A nanobody against a universal stress protein from Halobaculum

Our starting design is a nanobody that sits, mainly by its CDR2 loop, against a helix and a neighboring strand of its target, a universal stress protein from Halobaculum. The structures are models, and every gain, loss or tie in binding is computed, not measured.

Here is the target: MSDVLLGTVVVPVASPDDARVTATALDEYVDDIDRVTVVHVIERSGAPPEETGEEGRTGVSDEALAAFETAFDGSDVEGRRVYSTDVVDGILDVAAEVGATAVVFTPREGGRLVRYLSGDVALRLVTEAPIPVISLPRSDAEA

And here is the starting binder: QVQLQESGGGLVQPGGSLRLSCAASGTDFSNSMMGWYRQAPGKERELVASILRRGTFYYAESVEGRFTISRDNVKNTLYLQMNSLKPEDTAMYYCRDYQDESWGQGTQVTVSS

The predicted pose of the binder on its target:
Amino acid sequence: MSDVLLGTVVVPVASPDDARVTATALDEYVDDIDRVTVVHVIERSGAPPEETGEEGRTGVSDEALAAFETAFDGSDVEGRRVYSTDVVDGILDVAAEVGATAVVFTPREGGRLVRYLSGDVALRLVTEAPIPVISLPRSDAEA
Amino acid sequence: QVQLQESGGGLVQPGGSLRLSCAASGTDFSNSMMGWYRQAPGKERELVASILRRGTFYYAESVEGRFTISRDNVKNTLYLQMNSLKPEDTAMYYCRDYQDESWGQGTQVTVSS
């Protein structure tokens, strides 16, 4: 049933704004969720000589993860920053590592573009994930 | 049956470098999720770095920018390059294969002036 579905969820986020939107949407289901792993994937190839390019991307990653943790009302939340040559592979790798029962995201909506999880990425998640991939409607008090 | 053997530990001064190796046998090495953990005296074992099935890397915040995980599928060996070592990196370091939930016996790293 649906209770097992949202047991341990992986929530990919792309930016602080995306994280806030996603956390707000997920709050509608907070009582159904046992654990959240919010993940930000830094797209990177090869071994990391990390000194270059990393400072800006790790800063955005830290802000996105913190924004989710601040906005989400649930108490069992873990943030993960990971590196992968492919965003979808990064999300699915984390899902496998934490034993996730679902991947949960919010789609692009309104004047806001969630580049990270729209278009080809969302399609690949749905087609490649070995667990349910759930698209949540945006939580909007005014709609 | 997975067998893991760590090596490369030792005594170094702060700022020094070490390279740990973990030789693996009995596993499909190229497709395994593997990682390095460490345990300081009186503390819980903590994840240091991992390399996941699809090639994703993870590093603990305390070692990010200083440590590099890698693997050599020809030699079936997982590596941890540790640079800019600090006294707080002192611990027993363990290799893990997540697929079989196997651990190595550990290799000691001691950083002291």

We number sequentially along each chain, without an antibody numbering scheme, and substitutions are always in the binder.

The target's helix presents an acidic face: D89, D93 and E97. The binder's R54 forms a salt bridge with D89, T56 hydrogen-bonds to D93, L52 lies against D93 and E97, and M33, from CDR1, touches E97. Along the target's strand, the binder's F57 pairs backbone to backbone with Y83, Y58 rests on R80 and V82, Y59 leans on Y83, and framework E64 forms a salt bridge with R81. This design is the current lead until a variant beats it.

Now, when it comes to L52→I/R53→W, predicted binding stays about where it was. Isoleucine keeps leucine's contacts with the target's D93 and E97, and tryptophan, like the arginine before it, only grazes D93 and A96. We keep neither.

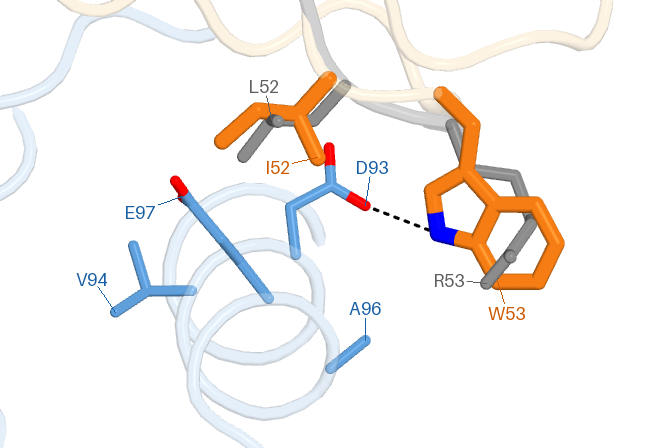
L52→I/R53→W near the target's D93, A96 and E97, with old side chains gray, new ones orange and target residues blue. Only one of the repeated predictions is pictured each time, with dashes for its possible hydrogen bonds; the text follows the consensus of the predictions, so the two can differ.

The computed outcome of L52→I/Y58→L is a large loss, and the model cannot place the binder reliably. Since isoleucine was just tolerated, suspicion falls on position 58, where leucine may not replace the broad ring that covers the target's R80 and V82.

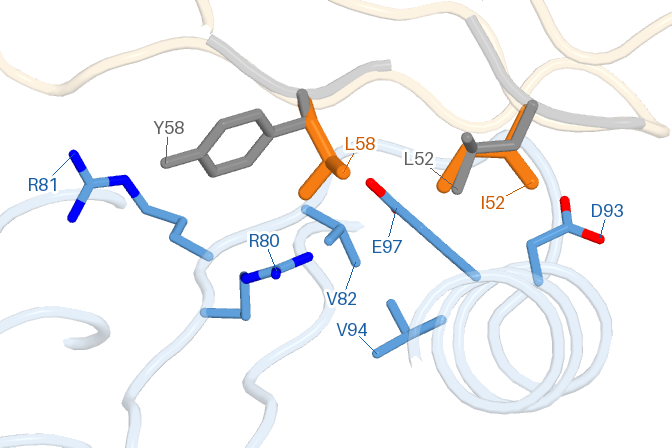
L52→I/Y58→L with the target's R80, V82, D93 and E97.

In this model, R54→H appears to leave the binder no better or worse at binding. Histidine gives up the salt bridge to the target's D89 and the contact with L92, but keeps the backbone hydrogen bond to D93 and adds another bond to that residue. The lead is unchanged.

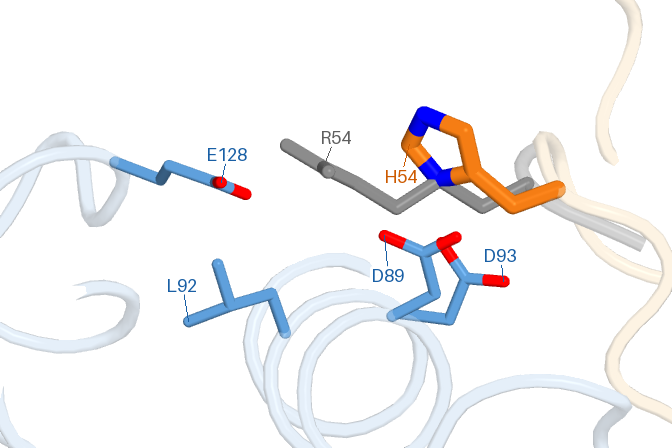
R54→H beside the target's D89, L92 and D93.

With R54→N/F57→V, predicted binding gets much worse, and no dependable pose emerges. Both original residues make backbone hydrogen bonds, to the target's D93 and Y83 respectively. Smaller side chains might support that arrangement poorly, but we cannot separate their effects.

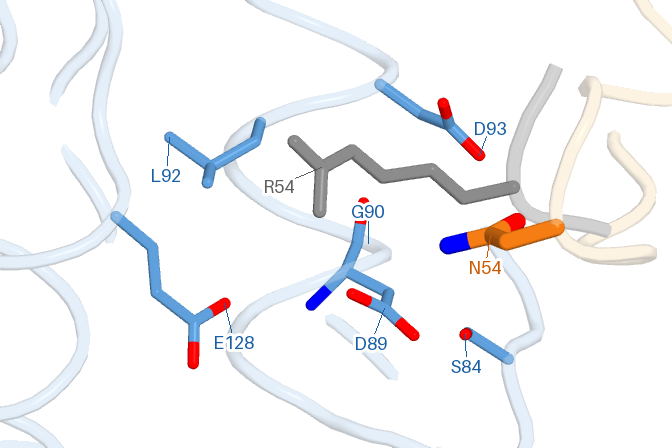
R54→N, laid onto the earlier design's pose, near the target's D89, L92 and D93.

For M33→K/T56→R, the predicted outcome is a large loss, with no reliable placement. Positive charges sound attractive beside an acidic helix. But T56 nestles among the target's V82, S84, G90 and D93, where arginine probably cannot fit. The lysine may contribute too.

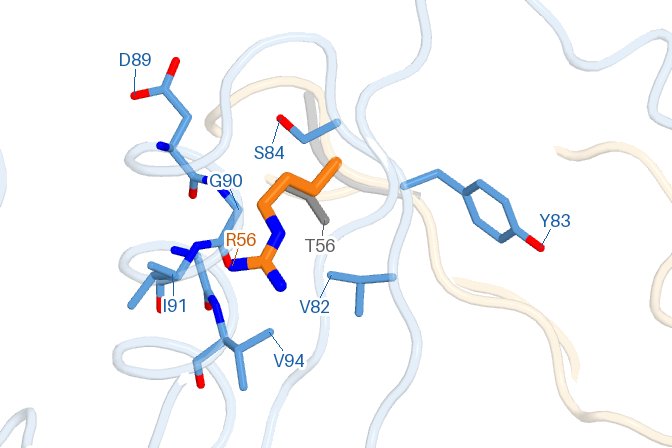
T56→R, laid onto the earlier design's pose, among the target's V82, S84, G90 and D93.

In the model, R53→H/Y59→W leaves the binder worse at binding, and its position uncertain. R53 hardly meets the target and has already accepted tryptophan, so the likelier cause is the larger ring at 59, where tyrosine lay against the target's Y83.

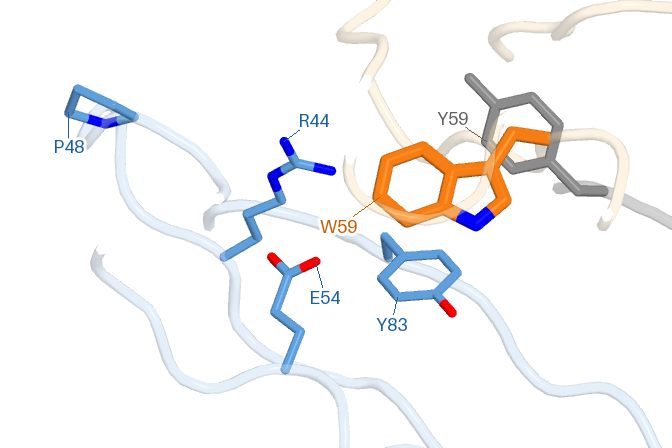
Y59→W near the target's R44, P48 and Y83.

When it comes to R54→L, predicted binding holds about steady. Leucine still touches the target's D89 and D93 and keeps the backbone bond to D93. As with histidine, the salt bridge looks dispensable, though the lead retains arginine.

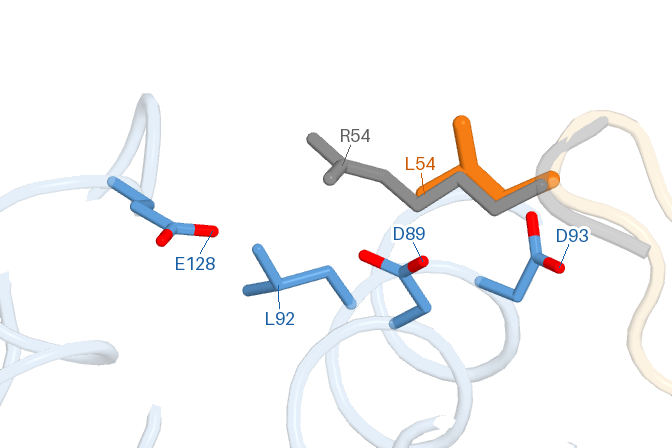
R54→L beside the target's D89, L92 and D93.

The computed result of L52→E/F57→W is a large loss, without a trustworthy pose. Glutamate would put a negative charge beside the target's D93 and E97, while tryptophan might disturb the backbone pairing with Y83. Either could be responsible.

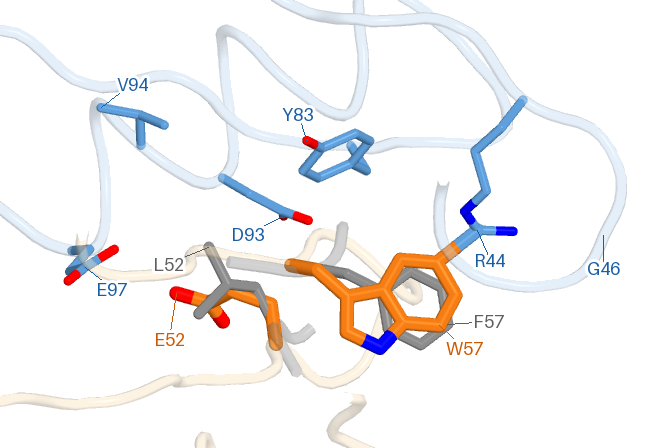
L52→E/F57→W with the target's R44, Y83, D93 and E97.

R54→W appears, in the model, to make the binder worse at binding, and it no longer settles convincingly. Since histidine and leucine also lack the salt bridge, the likely trouble is fitting so bulky a ring beside the target's D89, L92 and D93.

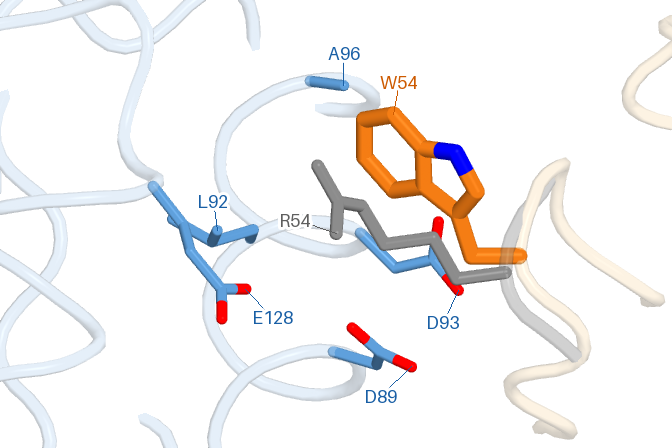
R54→W near the target's D89, L92 and D93.

Now, with L52→V/Y59→R, predicted binding gets far worse, and the placement is unreliable. Valine shortens the reach toward the target's D93 and E97, and arginine removes the ring that met Y83. We cannot say which matters more.

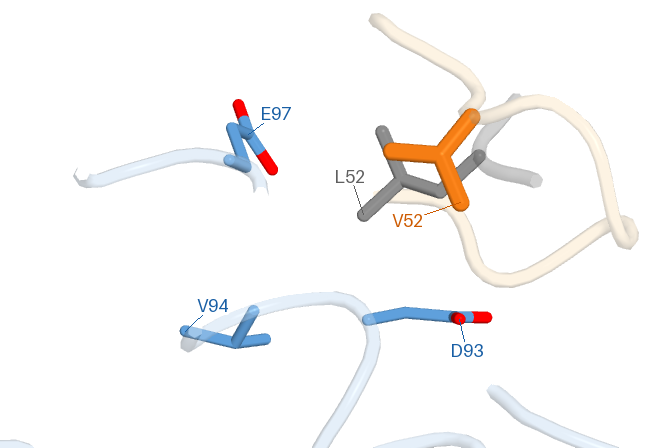
L52→V near the target's D93, V94 and E97.

The outcome of Y98→D, in CDR3, is a predicted improvement. Neither residue makes steady contact with the target. Elsewhere, the binder's F57 gains contacts with the target's R44 and Y83, and its Y58 trades contact with R80 for a hydrogen bond to E97. The effect seems indirect, and the contacts do not reveal its cause. This variant becomes the current lead.

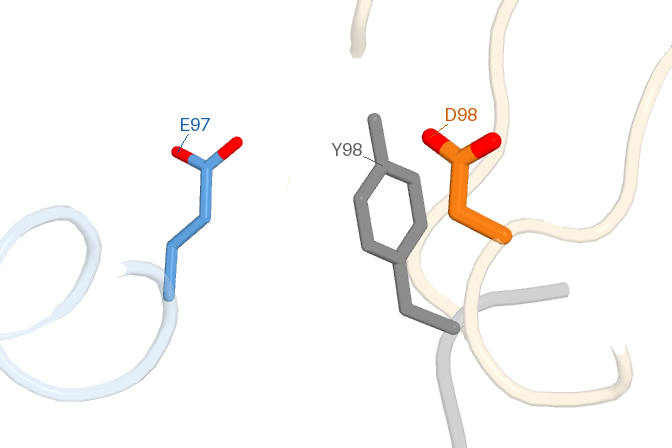
Y98→D with the target's E97.

In this model, L52→K leaves the binder far worse than that lead at binding, with no credible pose. Here a single substitution shows that opposite charge is not enough beside the target's D93 and E97. Leucine probably fills a partly buried space where a charged group is costly.

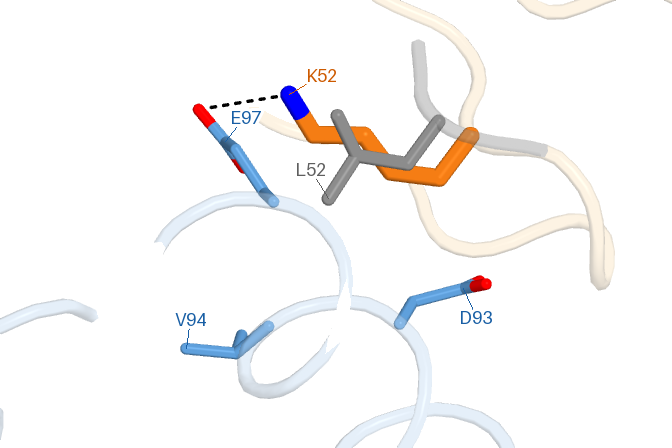
L52→K near the target's D93, V94 and E97.

When it comes to L52→Y/G55→N, predicted binding gets better. Tyrosine keeps the contacts with the target's D93 and E97 and adds hydrogen bonds to R80 and E97, while the binder's Y58 returns to R80. Asparagine loses glycine's backbone bond to D93 and only brushes the target. An uncharged ring with a polar tip plausibly explains the gain, but it is not tested alone. Both substitutions join Y98→D in the current lead.

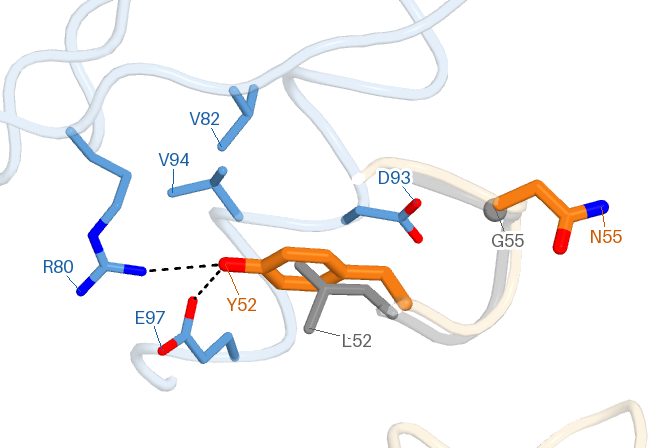
L52→Y/G55→N with the target's R80, V82, D93 and E97.

The predicted outcome of R54→Q/Y59→S is a loss, and the pose shifts. Glutamine hydrogen-bonds to the target's D93 but lacks arginine's salt bridges and backbone bond. Serine gives up the contact with Y83 and bonds through its backbone to R81. The binder's T56 also loses its backbone bond to D93, so a loosened hold on the helix may be to blame. We keep the current lead.

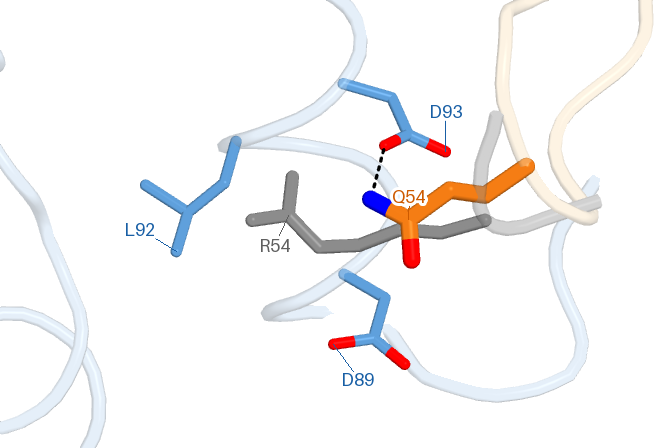
R54→Q beside the target's D89, L92 and D93.

In this model, M33→S/F57→L appears to leave the binder better at binding. Serine turns methionine's simple contact with the target's E97 into a hydrogen bond. Leucine preserves the backbone pairing with Y83 and touches R44. The pair comes out ahead even though the binder's Y52 loses its bond to E97 and its D98 now lies close to that like charge. We carry both forward, without knowing how the credit divides.

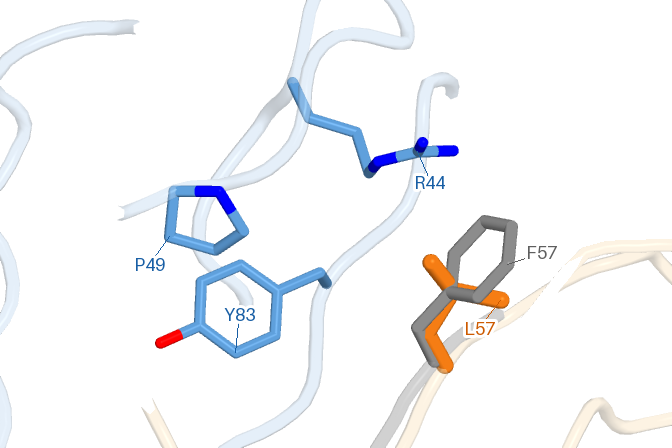
F57→L with the target's R44, P49 and Y83.

The best design overall is thus M33→S/L52→Y/G55→N/F57→L/Y98→D, with a confidently modeled interface and far better predicted binding than the start.

Its sequence is: QVQLQESGGGLVQPGGSLRLSCAASGTDFSNSSMGWYRQAPGKERELVASIYRRNTLYYAESVEGRFTISRDNVKNTLYLQMNSLKPEDTAMYYCRDDQDESWGQGTQVTVSS

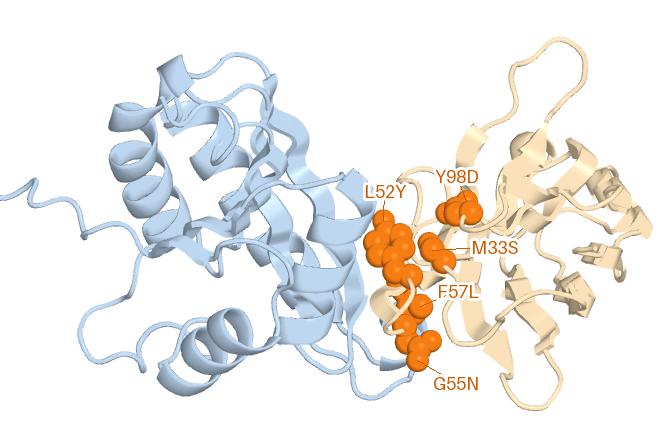
The whole final complex, target pale blue and binder pale orange, with side chains that differ from the start as orange spheres.

So what does this target want? The predictions favor a CDR2 that bridges helix and strand. On the helix, that means a compact threonine at binder position 56 bonding to the target's D93, and a residue at 54 that keeps its backbone bond there, whether arginine, histidine or leucine. Position 52 suits an uncharged side chain with some bulk, and the best design uses tyrosine to reach the target's R80, with a small serine at 33 bonding to E97.

Along the strand, the favored designs have leucine or phenylalanine at 57, paired with the target's Y83, tyrosines at 58 and 59, and E64 facing the target's R81. Aspartate at 98 helps for reasons that remain unclear.

The predictions argue against lysine at 52 and tryptophan at 54. Less certainly, because these changes come in pairs, they argue against glutamate at 52, arginine at 56 and replacing the tyrosines at 58 or 59. Even on this acidic surface, they favor close fit and hydrogen bonds over added positive charge.